Substitutions in a nanobody designed against ORF9

The nanobody covers a patch of its target, ORF9, where a helix runs into a loop. Phenylalanines and arginines project from this surface, and glycines leave stretches of backbone exposed.

Target sequence: MAKNRSKKAARFGAFAERAAFGRYGLEPDRDSWHDARDRDGRPWDVKACMLSRDSARFRLWADQHSRLRSEGGGYVFVGYLPRGSGIQVKQMRTVRAASITAEFYTAGNHAKGDQLKIPPRAVFVR

Starting nanobody: EVQLVESGGGLVQAGGSLRLSCVASGISIKKDTMAWYRQPPGNERDWVATILMGSTTYADSVKGRFTVSRDNAKNTLYLQMNSLEPEDTATYYCWDVEHRIWGQGTLVTVSS

Here is the predicted structure of the unmutated complex.
């Protein structure tokens, strides 16, 4: 039987999300369009990727991005590695949606709308 | 009633140690993401440390000096603070991410 990669990836994503909430004091939000709100009520979405893959990318969606920008919110980007049954967070930072100037593009024939893919190097440049 | 109650704060000389406790009642913290924050006098609340399952992370200013841990049998979160410095003076709060509750805080004063 093939491994269930989507269950493992979902578990790692949940760990990364919770680490972001603890790090930045974010309260989980039951609204399905974003993950959490900060103490000022600004919305935040957690984007996580596994750093062990050269092709790793964060994917942003134009509709969500527009809502985050209009409410003064942004993203928490999390770069992690697997560690046992969990993860080790290697890098994490917040980025306001308004500070992302790259253009979204059409992602083929899906109705999910335009997207933007960002390599971890572009987020975590220090 | 659901509460987080911090204790163990006090006055300590620089170089000293304290262990803070955060006792939860009305909820179990066993599976929860928990964090410690601190608020220096006249400043905003700053992140100190987070624990999720067996994974811990720390602010750079406290790495190597502070250790967060959890005792599930006592439903208690701990912060062991060693090599304390005057800039560690703050009210310390514990926070449960899943239940979205903060404790009331415990004051730590580090004198030079």
């Amino acid at each position: 039987m093939a491994k269930n990669r989507s269950k493992k990836a979902a578990r790692f994503g949940a760990f990364a999300e919770r680490a972001a909430f603890g790090r930045y004091g974010l309260e989980p939000d039951r609204d399905s369009w974003h993950d959490a709100r900060d103490r000022d009520g600004r919305p935040w979405d957690v984007k996580a990727c596994m750093l062990s893959r050269d092709s790793a990318r964060f994917r942003l969606w134009a509709d969500q991005h527009s809502r985050l920008r209009s409410e003064g919110g942004g993203y928490v980007f999390v770069g992690y590695l697997p560690r046992g049954s969990g993860i080790q967070v290697k890098q994490m930072r917040t980025v306001r949606a308004a500070s992302i100037t790259a253009e979204f593009y059409t992602a083929g024939n899906h109705a999910k709308g335009d997207q933007l893919k960002i390599p971890p190097r572009a987020v975590f440049v220090r | 009633e659901v509460q987080l109650v911090e204790s163990g704060g006090g006055l300590v000389q620089a170089g000293g140690s304290l262990r803070l406790s955060c006792v939860a009642s009305g909820i179990s913290i066993k599976k929860d993401t928990m964090a410690w924050y601190r608020q220096p006098p006249g400043n905003e609340r700053d992140w100190v440390a987070t624990i999720l399952m067996g994974s811990t992370t720390y602010a750079d200013s406290v790495k190597g000096r502070f250790t967060v841990s959890r005792d599930n049998a006592k439903n208690t979160l701990y912060l062991q603070m060693n090599s304390l410095e005057p800039e560690d003076t703050a009210t310390y709060y514990c926070w449960d991410v899943e239940h979205r509750i903060w404790g009331q805080g415990t004051l730590v004063t580090v004198s030079s």

All structures and changes in binding here come from computer prediction, and none is measured in a laboratory. Numbering is sequential along each chain and follows no antibody scheme. Each round alters the running best, initially the starting nanobody, in its binding loops CDR1, CDR2 or CDR3.

Q: Round 1 puts histidine in place of Arg100, a CDR3 residue that rests against the target's Glu27 and hydrogen-bonds to its Pro28 backbone. Does predicted binding go down?

A: No, it goes up sharply, and this becomes the running best. His100 lies against target Pro28, while binder Leu52 and Met53 find new contacts. The compact ring may let the whole nanobody settle better.

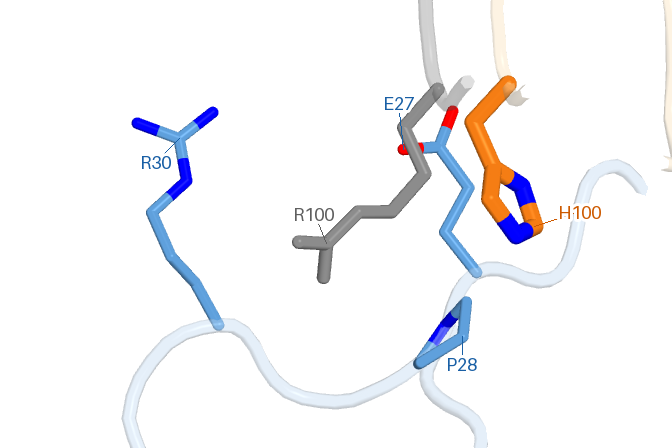
Histidine (orange) in place of Arg100 (gray), with target Glu27, Pro28 and Arg30 in blue. Here and below, any dashes link polar atoms that lie close in one sampled model; the discussion ignores those that don't recur across predictions.

Q: Val97 in CDR3 touches the target's Phe21. Is predicted binding weaker or stronger with leucine in its place?

A: Much weaker, so valine stays. No reliable binding position emerges. Leucine branches farther from the backbone than valine and may fit poorly against the helix.

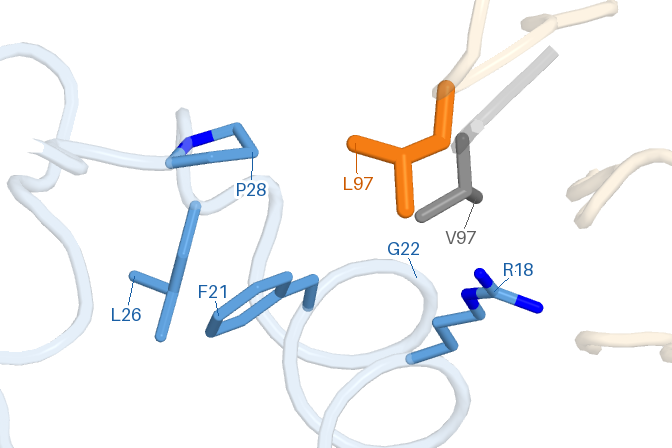
Leucine in place of Val97, with target Arg18, Phe21 and Gly22.

Q: Thr57 in CDR2 only grazes the target's Val89. In which direction does arginine in its place push predicted binding?

A: Steeply downward, and the substitution is dropped. The complex becomes uncertain, perhaps because a long, charged side chain is ill suited to this nonpolar spot.

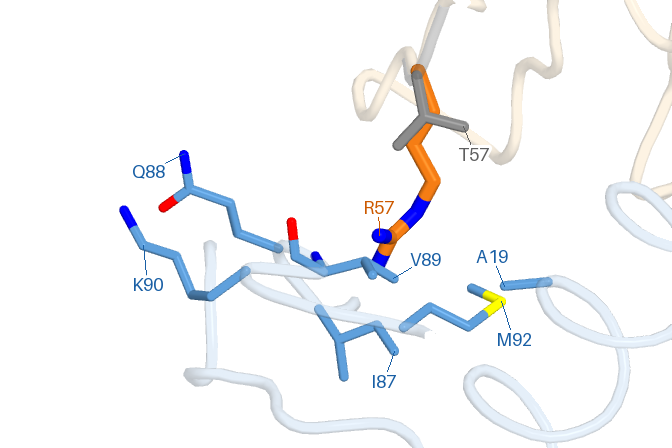
Arginine in place of Thr57, overlaid on the earlier pose, with target Ala19, Val89 and Met92.

Q: Round 4 tries serine in place of Val97, the neighbor of target Phe21. Does predicted binding fall?

A: Yes, a long way, and valine remains. The nanobody cannot be placed with confidence. Small, polar serine probably fails to cover the aromatic ring.

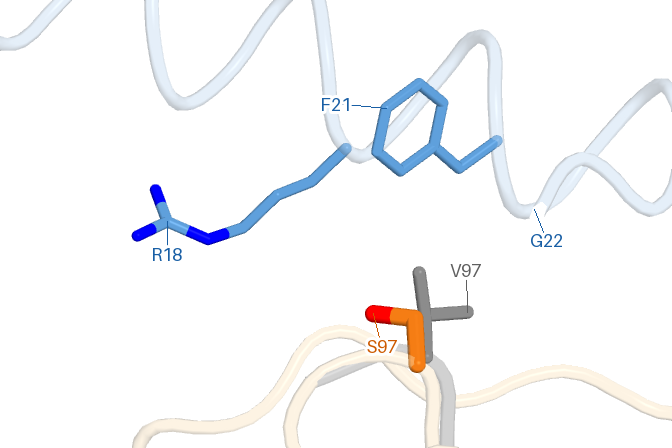
Serine in place of Val97, overlaid on the earlier pose, with target Arg18, Phe21 and Gly22.

Q: Thr33 in CDR1 leans on the target's Arg18. Weaker or stronger in the prediction: the binder with glutamate in its place?

A: Far weaker, so threonine stays. Although an acid could pair with arginine, no dependable arrangement appears, leaving no contacts to explain the loss.

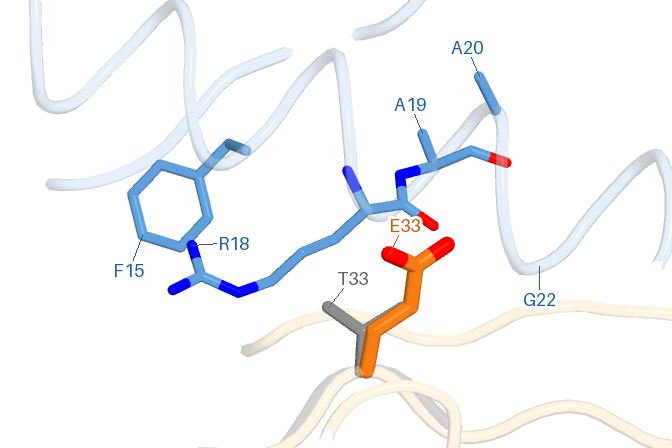
Glutamate in place of Thr33, overlaid on the earlier pose, with target Phe15, Arg18 and Ala19.

Q: Glu98 in CDR3 lies against the target's Arg18 and forms a salt bridge with it. Which way does aspartate in its place move modelled binding?

A: Upward, giving a new running best. Asp98 keeps the bridge, and binder Val97 now also touches that arginine. The shorter acid may draw the loop closer.

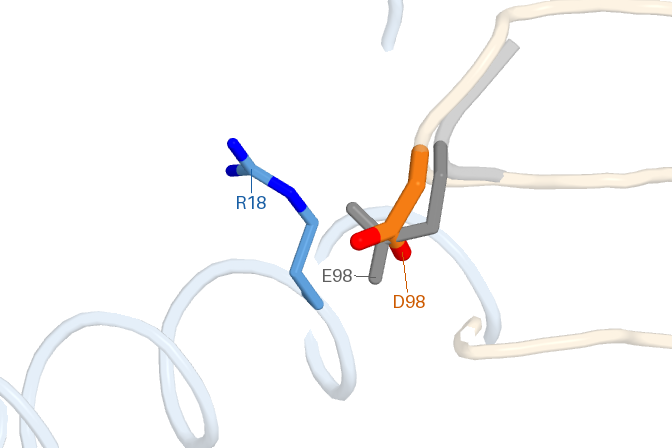
Aspartate in place of Glu98, with target Arg18.

Q: Round 7 changes CDR2 twice: valine in place of Leu52, which touches target Phe15 and Ile87, and leucine in place of Thr57, which has no lasting contact. Does predicted binding drop?

A: No, it rises, and both are carried forward. Val52 meets target Phe15 and Ala19, and Leu57 meets target Val89. Binder Thr50 and Ser55 gain hydrogen bonds to the target's backbone. Better nonpolar packing may seat the loop, but neither substitution can be credited alone.

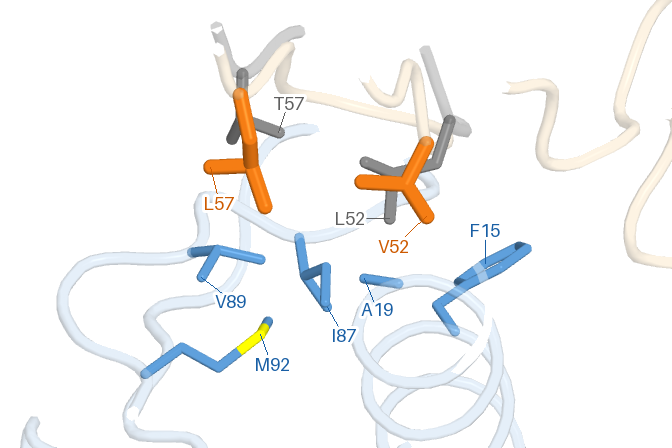
Valine in place of Leu52 and leucine in place of Thr57, with target Phe15, Ala19, Ile87 and Val89.

Q: Thr50 in CDR2 sits on the target's Gly22 and hydrogen-bonds to the backbone there and at Arg23. Is modelled binding weaker or stronger with glutamate in its place?

A: Much weaker, and threonine is kept. Glu50 finds no steady partner, the nanobody shifts, and binder Tyr37 and Ser55 lose hydrogen bonds. There is probably no room for a long acid against the helix.

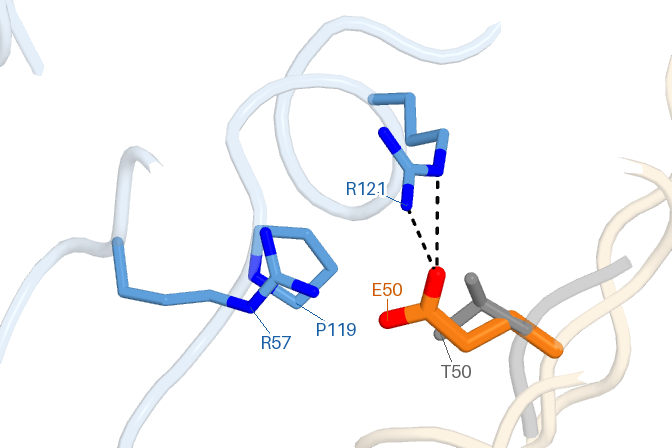
Glutamate in place of Thr50, with the earlier binder overlaid on the new pose and target Arg57, Pro119 and Arg121 drawn.

Q: Round 9 puts asparagine in place of both Thr50, bonded to target Gly22 and Arg23, and His100, which rests on target Pro28. Where does this push predicted binding?

A: Downward, so neither is kept. Asn50 still touches target Gly22 but bonds to the Ala19 backbone instead, and Asn100 merely brushes target Glu27. Either change could be responsible.

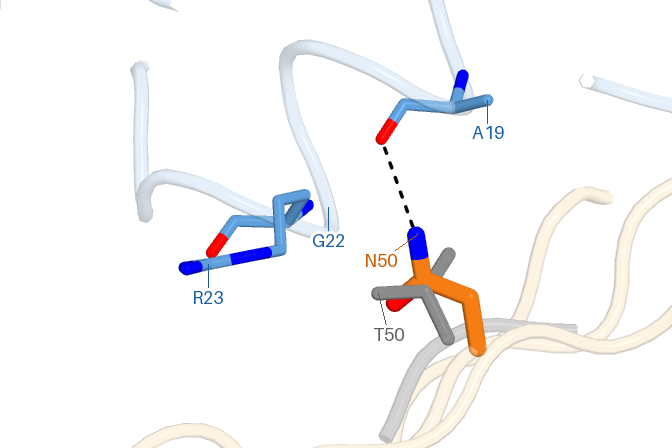
Asparagine in place of Thr50, with target Ala19, Gly22 and Arg23.

Q: With serine in place of Thr50, the partner of that same target backbone, does computed binding go down?

A: No, it stays about level, and the running best is unchanged. Ser50 makes only light contact with target Gly22 and Arg23, suggesting that small size matters more here than those hydrogen bonds.

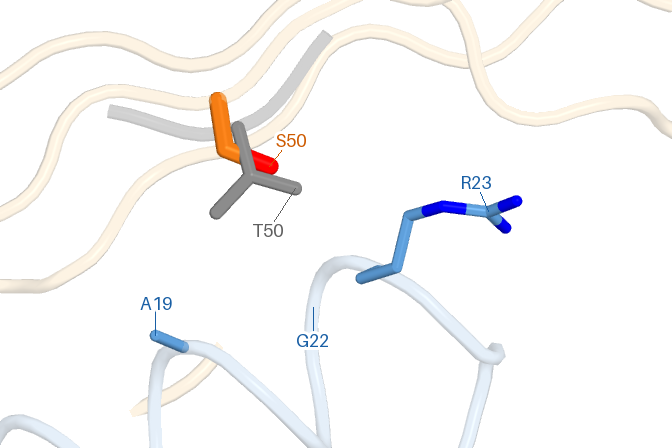
Serine in place of Thr50, with target Ala19, Gly22 and Arg23.

Q: Val97 now touches target Arg18 and Phe21. Is predicted binding weaker or stronger with isoleucine in its place?

A: Neither, to any clear degree, so valine stays. Ile97 holds both contacts and adds target Gly22. Like valine, it is nonpolar and branches next to the backbone, which may explain why it is tolerated where leucine and serine are not.

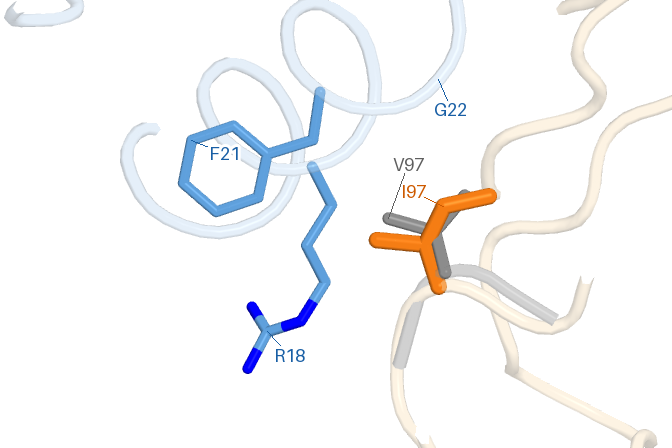
Isoleucine in place of Val97, with target Arg18, Phe21 and Gly22.

Q: Leu57 rests against the target's Val89. In which direction does tyrosine in its place send modelled binding?

A: Far downward, and leucine remains. Tyr57 keeps that contact, but binder Met53 and Gly54 lose their backbone hydrogen bonds to target Ile87 and Arg83, respectively. The ring may lever CDR2 away.

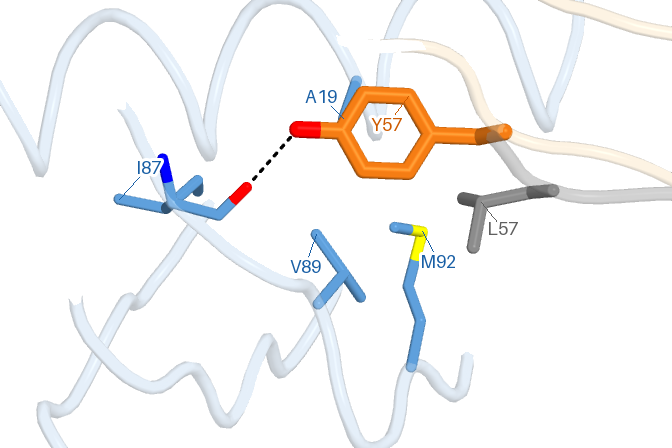
Tyrosine in place of Leu57, with target Ala19, Ile87, Val89 and Met92.

Q: Round 13 puts asparagine in place of Val52, which touches target Phe15 and Ala19, and methionine in place of Leu57, which touches target Val89. Does predicted binding decline?

A: Yes, it does, and both are dropped. Met57 reaches target Val89 and Met92, but Asn52 only skims the surface, and binder Ser55 loses its backbone pairing. A polar amide among nonpolar neighbors may be the cause, though the two effects cannot be separated.

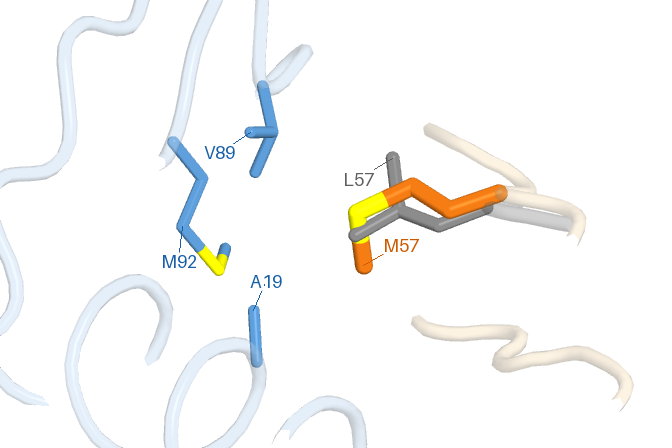
Methionine in place of Leu57, with target Ala19, Val89 and Met92.

Q: Ser55 in CDR2 pairs backbone to backbone with target Ile87, while its hydroxyl bonds to the backbone of target Ile87 and Val89. Is computed binding weaker or stronger with arginine in its place?

A: Far weaker, so serine stays. Arg55 trades those bonds for one to the backbone of target Arg83. The short hydroxyl probably fastens the loop to the target's strand in a way arginine cannot.

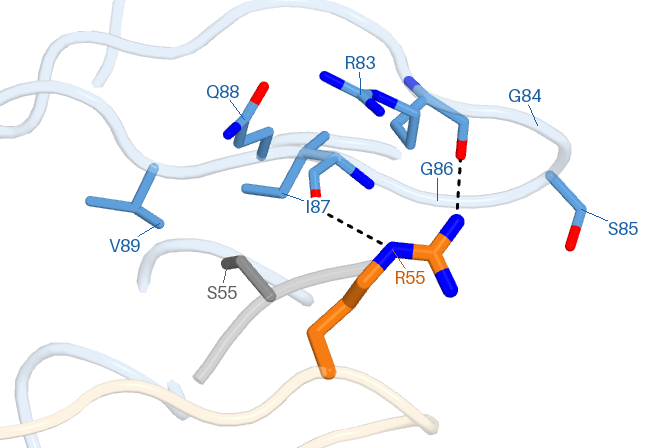
Arginine in place of Ser55, with target Arg83, Ile87 and Val89.

Q: Round 15 puts tryptophan in place of Gly54, whose backbone bonds to target Arg83, and methionine in place of Ser55, bonded to target Ile87 and Val89. Which way does predicted binding move?

A: Sharply downward, and neither is kept. Trp54 lies on target Ser85, and Met55 on target Phe15, Gly86 and Ile87. The new packing apparently cannot repay the hydrogen bonds lost at the two positions.

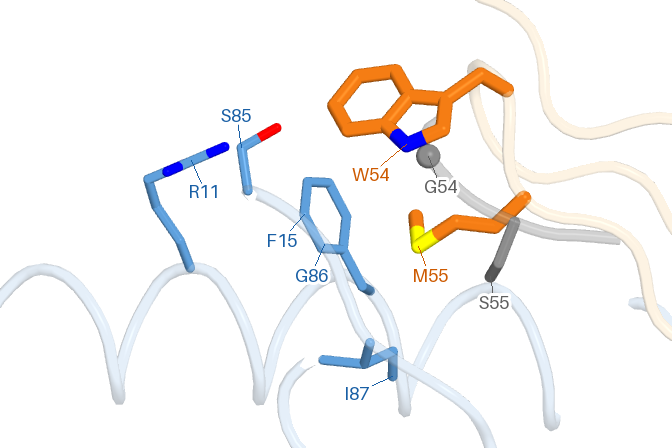
Tryptophan in place of Gly54 and methionine in place of Ser55, with the earlier binder overlaid on the new pose beside target Phe15, Ser85 and Ile87.

Q: Does modelled binding fall with alanine in place of Leu57, which covers target Val89?

A: Yes, greatly, so leucine stays. No trustworthy complex emerges. A lone methyl group is probably too short to fill the space.

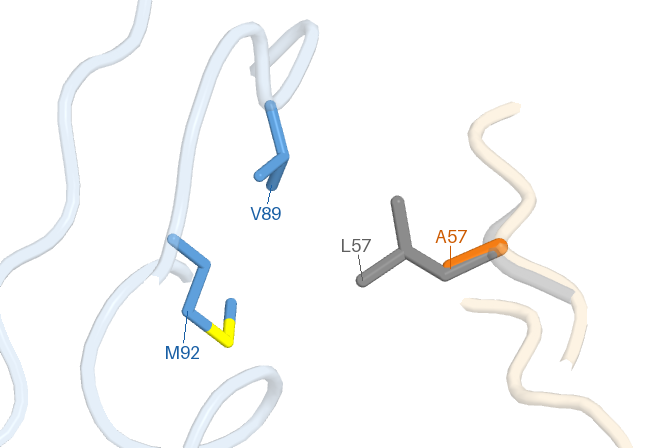
Alanine in place of Leu57, overlaid on the earlier pose, with target Val89 and Met92.

Q: Weaker or stronger in the prediction: the binder with phenylalanine in place of Leu57, beside target Val89?

A: Much weaker, and it is dropped. Phe57 touches target Ala19, Ile87 and Val89, yet binder Thr50 and Met53 lose hydrogen bonds. Since tyrosine fares similarly, the ring's bulk is the likely problem.

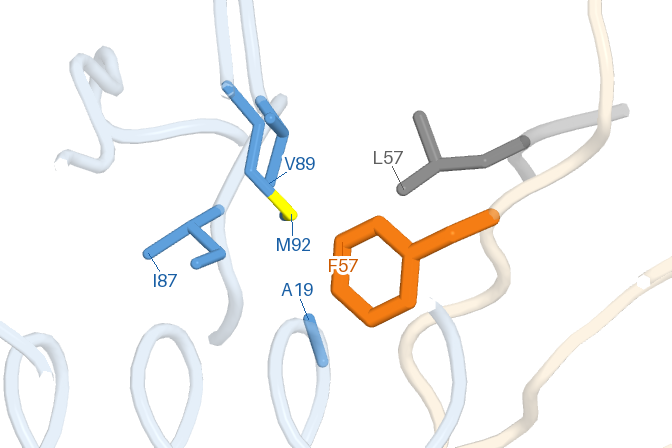
Phenylalanine in place of Leu57, with target Ala19, Ile87, Val89 and Met92.

Q: Asp98 presses against target Arg18 in a salt bridge. In which direction does tyrosine in its place push predicted binding?

A: Downward, so aspartate remains. Tyr98 still touches the arginine, but the charge pairing is gone, which probably accounts for the loss.

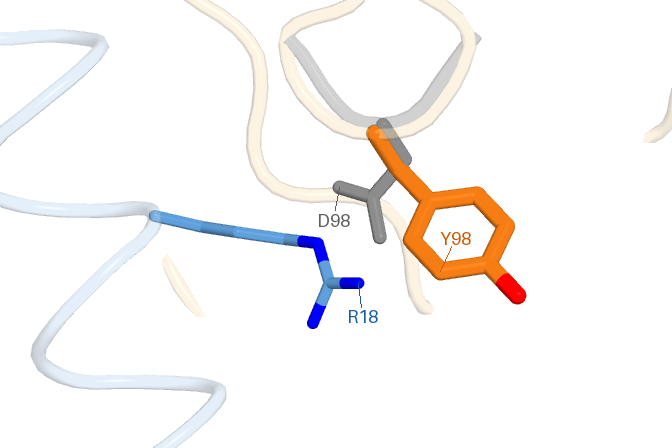
Tyrosine in place of Asp98, with target Arg18.

The best design overall comes from round 7 and carries Val52, Leu57, Asp98 and His100. It is predicted to bind far better than the start, with a confidently modelled interface.

Final nanobody: EVQLVESGGGLVQAGGSLRLSCVASGISIKKDTMAWYRQPPGNERDWVATIVMGSTLYADSVKGRFTVSRDNAKNTLYLQMNSLEPEDTATYYCWDVDHHIWGQGTLVTVSS

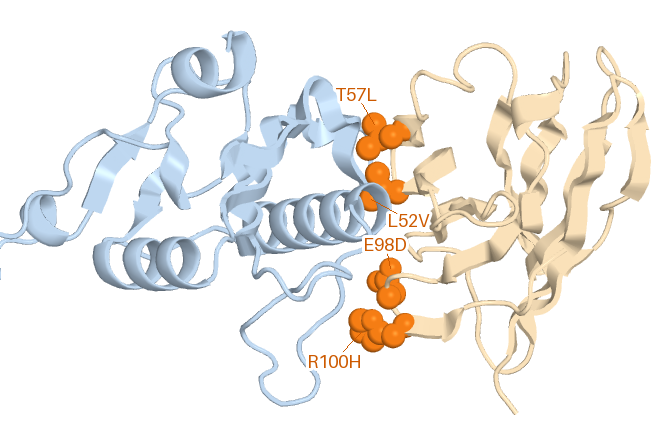
The whole final complex, with the target pale blue, the binder pale orange and side chains that differ from the start as orange spheres.

Against ORF9, the predictions favor a binder that hydrogen-bonds to exposed backbone and surrounds those bonds with modestly sized side chains. At the target's helix, framework Tyr37 supplies such bonds, Trp47 and Trp95 add packing, and position 50 suits a small threonine or serine. In CDR2, Met53, Gly54 and Ser55 bond to the target's strands, flanked by nonpolar Val52 and by leucine at 57.

In CDR3, the predictions favor valine or isoleucine at 97 against target Phe21, an acid at 98, preferably aspartate, for target Arg18, and histidine at 100 against target Pro28. They disfavor glutamate at binder positions 33 and 50, bulky replacements in the Gly54 and Ser55 pair, aromatic rings, arginine or alanine at 57, and leucine or serine at 97. In these models, extra packing does not pay when it costs CDR2 its hydrogen bonds to the target.